# Designing an antibody Fv against a haloacid dehalogenase-like hydrolase

The target is a bacterial haloacid dehalogenase-like hydrolase: MRIGIDFDNTIVCYDEVFCDVAKRWKLVDQNYQGNKHQLRDAIWASSEGDLAWQRLQGKVYGEFMPNAKLFTGCKDFLIFCHAHPEIQVYIVSHKSEYGHYDEKRINLRDAARQWLSDNGLLKLIPAENIFFETTREEKIARIHALHCTHFIDDLIEVLGSPLFPPTVQRFLFQPQVSNERYDGIKQYSNWIEIKNEFFPHHTT

The starting binder is an antibody Fv: VH: EVQLVESGGGLVQPGGSLRLSCAASGFTFSDAAISWVRQAPGKGLEWVASIDIGDDYTDYADSVKGRFTISADTSKNTAYLQMNSLRAEDTAVYYCARENLATALMGLWGQGTLVTVSS VL: DIQMTQSPSSLSASVGDRVTITCRASQDIDKFLAWYQQKPGKAPKLLIYSAKKLKSGVPSRFSGSGSGTDFTLTISSLQPEDFATYYCQQLQMAPTTFGQGTKVEIK

In silico complex, binder last:
């Protein structure tokens, strides 16, 4: 069993960090309580908001990466996989090296690796199993080259790509409730459901 | 109402020093980012230095590193550019501009102050 | 650093003319380009950001286009107040860099 997992918005939850920086930059008021998706829409509605959003992403994924949190249940899933030597886990991510106009020029891949180390995940996923690719097409090619049997991602644009390997079971991670359904793709809102799907007789 | 006003330009000999001031009014100075941009006579625009006042982060163009220092005094709503070891190629009109914190766009500029470095 | 090259360096035009100025980046800057207008003895004024979005208060005769490495500023019908020097600026990667400028003069 060879499980590939996306990084951003699948393992890592950025909702609090996005809101915190947006408040600091006065893009929203100090009592704002939206998630990342709601925040993006609020910022996009403002003058110059598209540019603000692009730069905010670069800061969140770089300078403020240490403040990002694991999605609930994700570490327990990875601990379970690590305890079973027949299971191989890979991280395969589309991630640029530098954020949009980041004056501090924080390397986003280094920030991600440091975050994985700080959260104890490099003990569960060997560094040689972690891949950051420059393009979505290269990410999909990596998933194929690793012979993944399962792939978990928050983006339908990845899982629904015509290039996606047909032999890989596809799992869409959507923590926000949605009525949209996609043929051949299983949908889950939390890691507890994913663990129960992957390991139906090993729960708790 | 919302404005930036540069001062402190003048004639100085090579190797000399000069301090430019950028006085701000009509906005919250402590939340701002300020840049210095210079323009040599008959030439284009060159970014020189920036300060994010809120986190006290500074950055400099390679051409001025080690010679110029940008700073801010929030009690006076004023940014400064300390210029040391001046060279003839530093001769320019110096503008201060406010950067938008989220976008880095320079939407507000001062009128400029002329610095002439000549023997 | 990203080099920005403008073309032409100067041009002569009459009131009512359509004027086109180009800017080329030494590497991909996506849409992160701004255009500035500078009149003699005055500071630059922001006209366009994100390659094609007009700053508030800028007349609709100004438009921007392009992405990646090649960008264009267009003035659809030149007015007397439009005789100035125009600069592009990249905001994709620090340090920010400017084009060398394009001077638009009365014919």
């Amino acid at each position: 069993m060879r499980i590939g997992i996306d990084f951003d918005n699948t393992i890592v939850c950025y909702d609090e960090v996005f809101c915190d920086v947006a408040k600091r930059w006065k893009l929203v008021d100090q009592n704002y309580q939206g998630n990342k998706h709601q925040l993006r829409d609020a910022i996009w509605a403002s003058s110059e908001g598209d540019l603000a959003w692009q730069r905010l992403q670069g800061k969140v994924y770089g300078e403020f990466m240490p403040n990002a949190k694991l999605f609930t249940g994700c570490k327990d899933f990875l601990i379970f996989c690590h305890a079973h030597p027949e299971i191989q886990v890979y991280i395969v991510s589309h991630k640029s090296e530098y954020g949009h106009y980041d004056e501090k020029r924080i390397n986003l891949r280094d920030a991600a690796r440091q975050w994985l180390s700080d959260n104890g995940l490099l003990k569960l996923i060997p560094a040689e199993n972690i891949f950051f690719e420059t393009t979505r097409e290269e990410k999909i090619a990596r998933i194929h080259a690793l012979h993944c049997t399962h792939f978990i991602d928050d983006l339908i644009e990845v899982l629904g790509s015509p290039l996606f390997p047909p032999t890989v079971q596809r799992f869409l991670f959507q923590p926000q409730v949605s009525n949209e359904r996609y043929d051949g793709i299983k949908q889950y809102s939390n890691w507890i459901e994913i663990k129960n799907e992957f390991f139906p007789h090993h729960t708790t | 109402e919302v404005q930036l006003v540069e001062s402190g330009g003048g004639l100085v000999q090579p190797g000399g020093s000069l301090r430019l001031s950028c006085a701000a009014s009509g906005f919250t100075f402590s939340d701002a980012a300020i840049s210095w941009v210079r323009q040599a006579p008959g030439k284009g625009l060159e970014w020189v230095a920036s300060i994010d006042i809120g986190d006290d982060y500074t950055d400099y163009a390679d051409s001025v590193k080690g010679r110029f220092t940008i700073s801010a005094d929030t009690s006076k709503n004023t940014a400064y550019l300390q210029m040391n070891s001046l060279r003839a190629e530093d001769t320019a009109v110096y503008y201060c501009a406010r950067e938008n914190l989220a976008t880095a766009l320079m939407g507000l500029w001062g009128q400029g102050t002329l610095v002439t470095v000549s023997s | 650093d990203i080099q920005m090259t403008q073309s032409p360096s100067s041009l002569s035009a009459s009131v009512g003319d359509r004027v086109t100025i180009t800017c080329r980046a030494s590497q991909d800057i996506d849409k992160f380009l701004a255009w500035y207008q500078q009149k003699p003895g005055k500071a630059p004024k922001l006209l366009i950001y994100s390659a094609k979005k007009l700053k508030s208060g800028v007349p609709s005769r100004f438009s921007g286009s392009g992405s990646g490495t090649d960008f264009t500023l267009t003035i659809s019908s030149l007015q007397p107040e439009d005789f100035a020097t125009y600069y592009c600026q990249q905001l994709q990667m620090a340090p920010t860099t400017f084009g060398q400028g394009t001077k638009v003069e009365i014919k």

The site combines helical target residues, including W25, D50, L51, A52, Q54 and R55, with loop residues K26, L27, E48, E63 and H100 to R105. Numbering runs sequentially along each chain and follows no antibody scheme. All structures and binding outcomes here are computed predictions, and none comes from an assay.

Each candidate is compared with its parent, the best design so far. Binder residues are marked heavy-chain or light-chain.

## CDR-H3 and the neighbouring light-chain surface

Candidate 1. If heavy-chain L to I at position 101 and light-chain F to M at position 32 were made, would binding suffer?

Result: No, predicted binding improves, and this becomes the parent. Heavy-chain I101, in CDR-H3, keeps the packing on target W25 and the backbone hydrogen bond to R55. In CDR-L1, flexible light-chain M32 stays on target L51 but trades Q54 and H100 for Y101. Heavy-chain A102 gains a backbone hydrogen bond to target R55, while CDR-H2 loses polar links to E103 and K104. A better seated CDR-H3 may outweigh those losses.

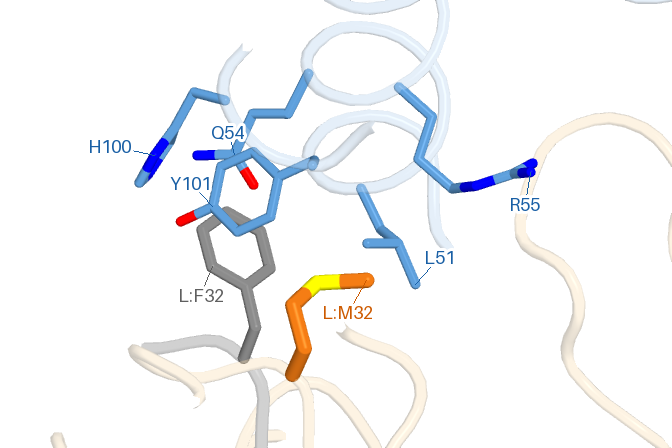
Light-chain F to M at position 32 near target L51, Q54, H100 and Y101, with the old side chain gray, the new one orange and target residues blue. Dashes in these pictures mark polar contacts in a single prediction; the description keeps to bonds found in a majority of the models.

Candidate 2. Suppose heavy-chain I to L at position 101 were introduced with light-chain M to Y at position 32 and M to S at position 93. What would happen?

Result: Binding would probably weaken, so the parent stays. Heavy-chain position 101 keeps its contacts, and light-chain Y32 lies against target L51 and H100 instead of L51 and Y101. In CDR-L3, short light-chain S93 gives up methionine's packing on target R105. That may be costly, as may losing the bond from heavy-chain A102 to target R55 and the salt bridge from light-chain K53 to target D50.

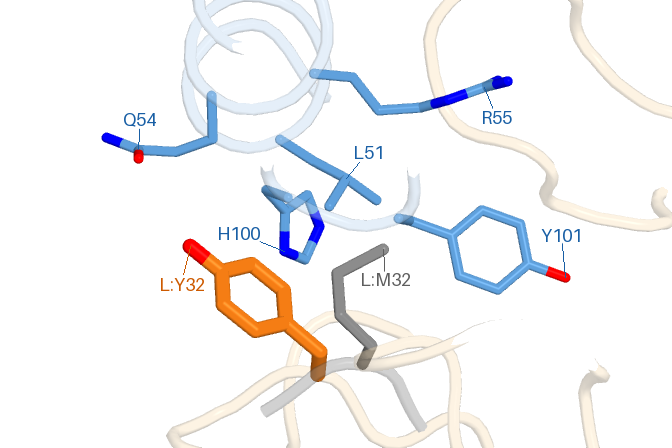
Light-chain M to Y at position 32, with target L51, Q54, H100 and Y101.

Candidate 3. Would heavy-chain A to M at position 102 with light-chain Y to N at position 49 bind better or worse than the parent?

Result: Far worse, by prediction, and the candidate is dropped. No reliable binding pose emerges. In the parent, heavy-chain A102 nestles among target W25, L27 and A52, where methionine may not fit. Light-chain Y49, a framework residue, rests on target E48, which the shorter asparagine may struggle to reach.

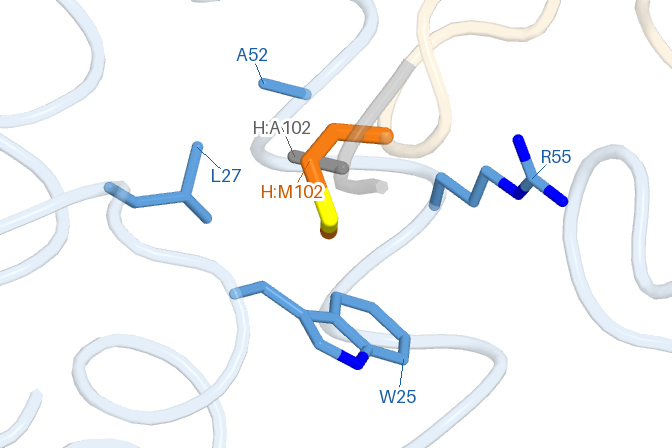
Heavy-chain A to M at position 102, with target W25, L27, A52 and R55.

Candidate 4. Only variants with improved predicted binding are kept. Does light-chain Y to R at position 49 with A to G at position 94 qualify?

Result: It does not; predicted binding falls sharply, and the complex cannot be modelled with confidence. Arginine might seem to suit target E48, but it replaces the ring that packs there. Light-chain A94 packs on target E103 and pairs with its backbone, an arrangement that flexible glycine could loosen.

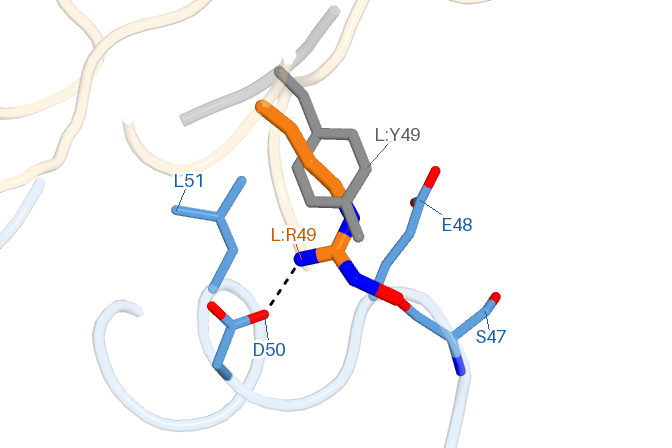
Light-chain Y to R at position 49, with target S47, E48, D50 and L51.

Candidate 5. Is the combination of heavy-chain I to L at position 101, heavy-chain A to L at position 104 and light-chain Q to N at position 92 affinity-enhancing, affinity-reducing or neutral?

Result: Affinity-enhancing in the model, and it becomes the parent. Heavy-chain A104 only grazes target R55, whereas leucine packs against both R55 and E103, whose charged side chains have nonpolar stems. Heavy-chain position 101 keeps its contacts and light-chain position 92 remains marginal. The added packing is the likeliest explanation, though it is not tested alone.

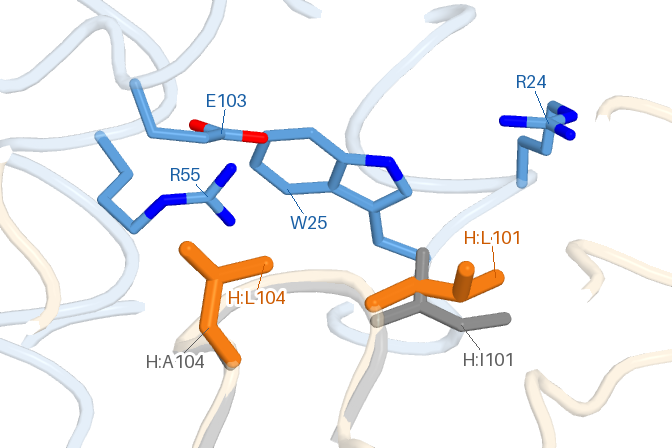
Heavy-chain I to L at position 101 and A to L at position 104, with target R24, W25, R55 and E103.

## Around target E48 and the H100 to R105 loop

Candidate 6. If light-chain Y to N at position 49, N to R at position 92 and M to N at position 93 were made, would binding suffer?

Result: Yes, predicted binding suffers, and the parent stands. Light-chain Y49 covers target E48 and L51, but asparagine only brushes E48, and the salt bridge from light-chain K55 to that glutamate disappears. Light-chain R92 gains a hydrogen bond to the target H100 backbone, yet sits near positive R105, which may repel it. Light-chain N93 retains the packing on target R105.

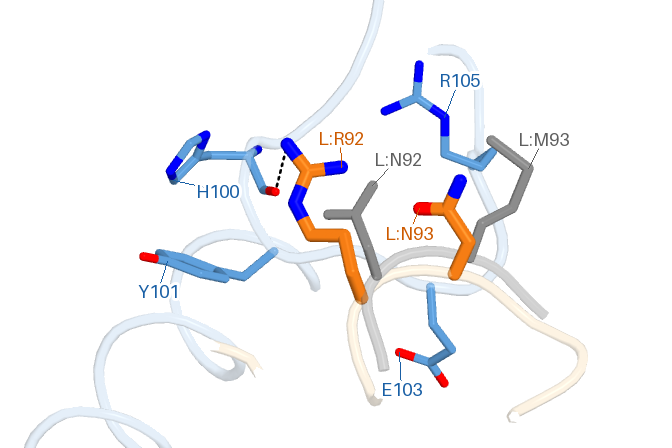
Light-chain N to R at position 92 and M to N at position 93, with target H100, Y101, E103 and R105.

Candidate 7. Suppose heavy-chain I to M at position 34 and N to T at position 100 were introduced. What would happen?

Result: Binding would probably weaken greatly, and the candidate, which has no dependable pose, is set aside. Neither parent residue touches the target steadily, so contacts do not explain this. These positions may support the shapes of CDR-H1 and CDR-H3.

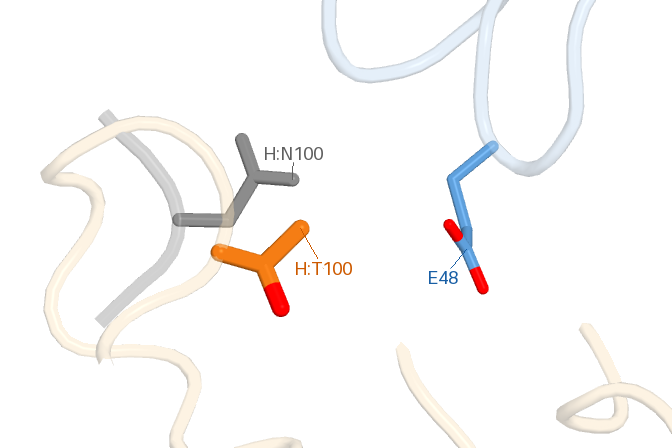
Heavy-chain N to T at position 100 near target E48, with the candidate laid onto the parent's pose.

Candidate 8. Would light-chain Y to V at position 49 with A to Y at position 94 bind better or worse than the parent?

Result: Worse, as modelled, so the parent remains. Light-chain V49 hardly reaches target E48 and leaves L51, and heavy-chain L105 loses its packing on both. Light-chain Y94 still lies on target E103 but lacks the backbone hydrogen bond. The salt bridge to target D50 passes from light-chain K53 to K31. Both substituted sites appear to fit less closely.

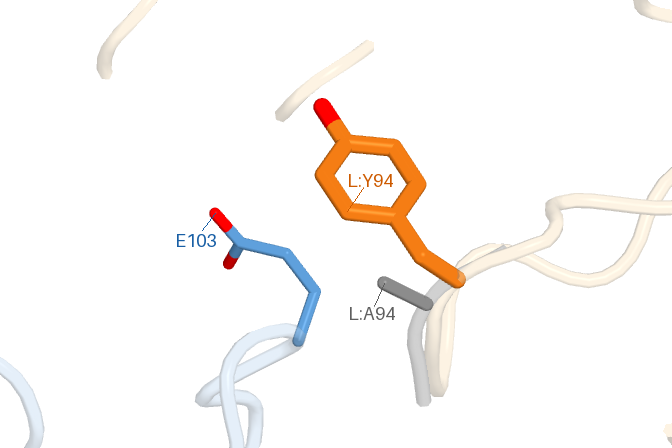
Light-chain A to Y at position 94, with target E103.

## The heavy-chain loops and CDR-L1

Candidate 9. Does heavy-chain D to Q at position 52 and Y to E at position 57, with light-chain M to Y at position 32, qualify as an improvement?

Result: It qualifies; predicted binding rises, and this becomes the parent. In CDR-H2, heavy-chain E57 turns packing on target K104 into a salt bridge, despite the like charge of target E63 nearby. Heavy-chain position 52 has no steady contact before or after. Light-chain Y32 keeps the packing on target L51 and Y101 and adds a hydrogen bond to Q54.

Heavy-chain T103 and L104 now engage target Y101, while light-chain D30 switches its hydrogen bond from Y101 to H100. The new polar pairings plausibly help. Light-chain Y32 makes no such bond in candidate 2, so its value may depend on context.

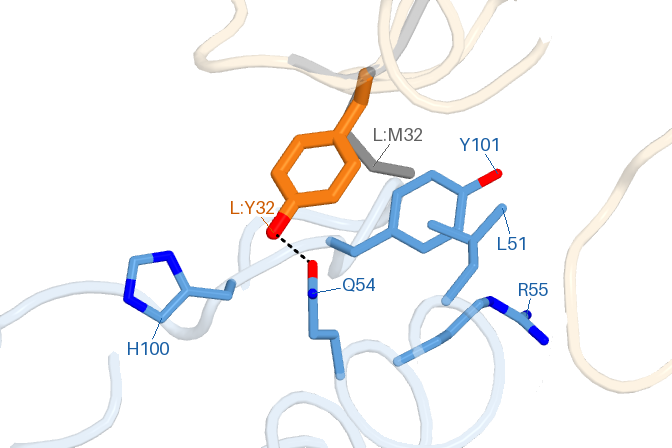
Light-chain M to Y at position 32, with target L51, Q54, R55, H100 and Y101.

Candidate 10. How would you classify heavy-chain A to P at position 102 with light-chain D to S at position 30?

Result: Strongly affinity-reducing, by prediction, and it is discarded. Heavy-chain P102 keeps target W25, L27 and R55 but loses A52. Its neighbour L101 shifts to target L27, giving up W25 and the bond to R55, which suggests that rigid proline distorts the loop. Light-chain S30 loses the hydrogen bond to target H100. Target E48 gains a bond to heavy-chain N100 but loses its salt bridge.

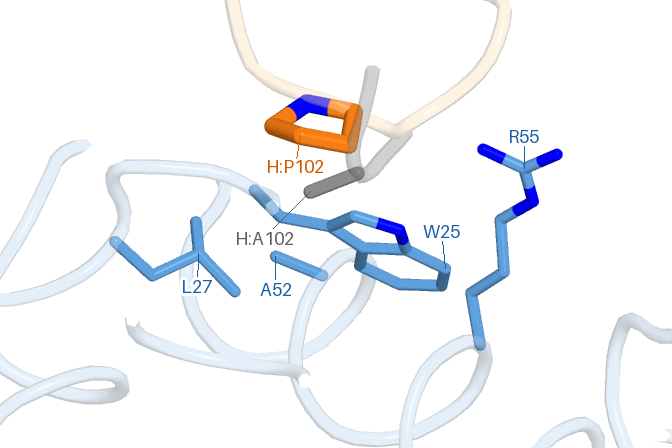
Heavy-chain A to P at position 102, with target W25, L27, A52 and R55.

Candidate 11. If heavy-chain A to L at position 33 and L to G at position 104 were made with light-chain M to F at position 93, would binding suffer?

Result: Yes, severely in the prediction, so the parent is kept. Heavy-chain L104 packs against target R55, Y101 and E103, while glycine merely skims Y101. Heavy-chain position 33 stays out of steady contact, and light-chain F93 still packs on target R105. The missing leucine is the clearest suspect, although the added bulk elsewhere could contribute.

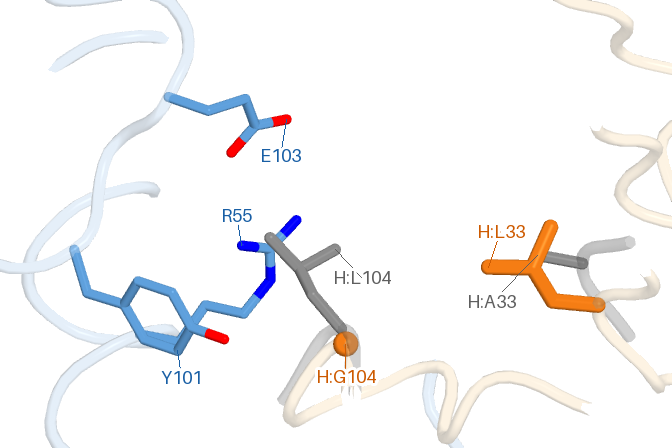
Heavy-chain L to G at position 104 and A to L at position 33, with target R55, Y101 and E103.

Candidate 12. Suppose heavy-chain E to Y at position 57 and L to I at position 101 were introduced with light-chain Y to F at position 32. What would happen?

Result: Binding would likely weaken, leaving the parent in place. Heavy-chain Y57 packs on target K104 without a salt bridge. Light-chain F32 packs broadly but has no hydroxyl to bond with target Q54, and light-chain D30 lets go of target H100. Heavy-chain I101 keeps its contacts, though A102 loses target A52 and R55. Packing alone seems not to replace these polar links.

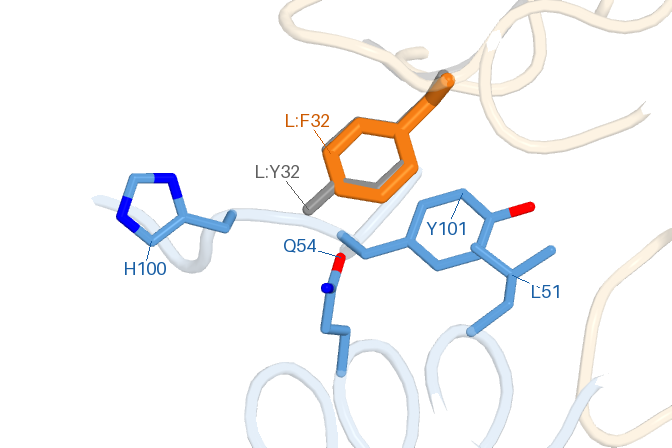
Light-chain Y to F at position 32, with target L51, Q54, H100 and Y101.

Candidate 13. Would heavy-chain A to F at position 102 and T to M at position 103, with light-chain N to E at position 92, bind better or worse than the parent?

Result: Much worse, as computed, with no trustworthy pose, and it is dropped. The parent's small heavy-chain A102 and T103 lie against target W25, L27, L51 and A52, so larger residues probably crowd that surface. Light-chain N92 only grazes the target, but glutamate there could be repelled by D102 and E103.

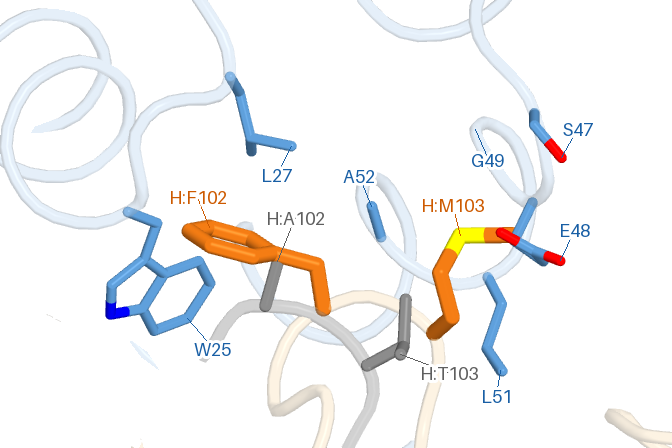
Heavy-chain A to F at position 102 and T to M at position 103, laid onto the parent's pose beside target W25, L27, L51 and A52.

Candidate 14. Does heavy-chain L to R at position 104 and L to F at position 105, with light-chain Y to I at position 32, earn a place as an improvement?

Result: It does not; predicted binding drops steeply. Heavy-chain R104 forms a salt bridge with target E103, but leaves Y101 and sits against positive R55. Heavy-chain F105 keeps target L51 but loses E48. Light-chain I32 keeps only target Y101, giving up L51 and Q54. Light-chain D30, K55 and L91 also lose contacts, and the new salt bridge apparently cannot compensate.

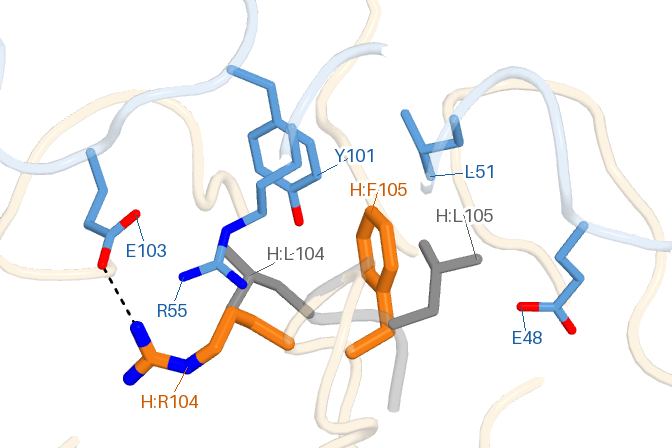
Heavy-chain L to R at position 104 and L to F at position 105, with target E48, L51, R55, Y101 and E103.

## The whole interface

The best design is candidate 9: VH: EVQLVESGGGLVQPGGSLRLSCAASGFTFSDAAISWVRQAPGKGLEWVASIQIGDDETDYADSVKGRFTISADTSKNTAYLQMNSLRAEDTAVYYCARENLATLLMGLWGQGTLVTVSS VL: DIQMTQSPSSLSASVGDRVTITCRASQDIDKYLAWYQQKPGKAPKLLIYSAKKLKSGVPSRFSGSGSGTDFTLTISSLQPEDFATYYCQQLNMAPTTFGQGTKVEIK

It has a confidently modelled interface and is predicted to bind far better than the start. It carries heavy-chain Q52, E57 and L104 and light-chain Y32 and N92.

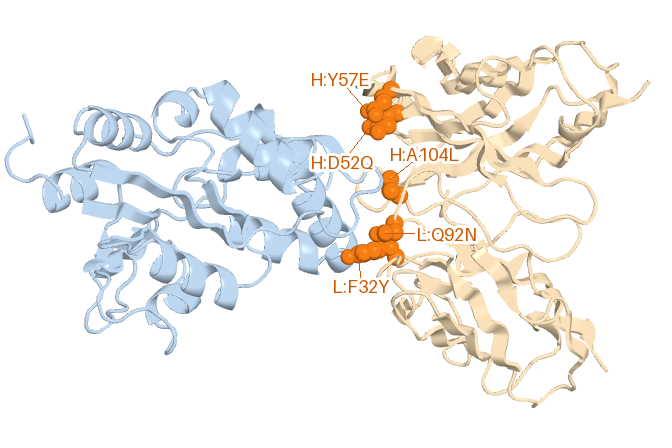
The final complex, with the target pale blue, the binder pale orange and side chains that differ from the start as orange spheres.

Because substitutions come in groups, preferences at single positions are inferences. The predictions favor a closely fitted CDR-H3. That means leucine or isoleucine at heavy-chain position 101 against target W25, small A102 and T103 against A52 and its neighbours, L104 across R55, Y101 and E103, and L105 on E48 and L51.

On the light chain, they favor Y49 over target E48 and L51, Y32 reaching Q54, M93 on R105 and A94 pairing with the E103 backbone. Polar partners complete the interface: heavy-chain D31 and E57 meet target K26 and K104, while light-chain D30, K53 and K55 meet target H100, D50 and E48.

The predictions disfavor bulk or proline at heavy-chain position 102, glycine or arginine at heavy-chain position 104, replacement of light-chain Y49, and charge at light-chain position 92. They also favor leaving heavy-chain I34 and N100 in place, although neither steadily touches the target.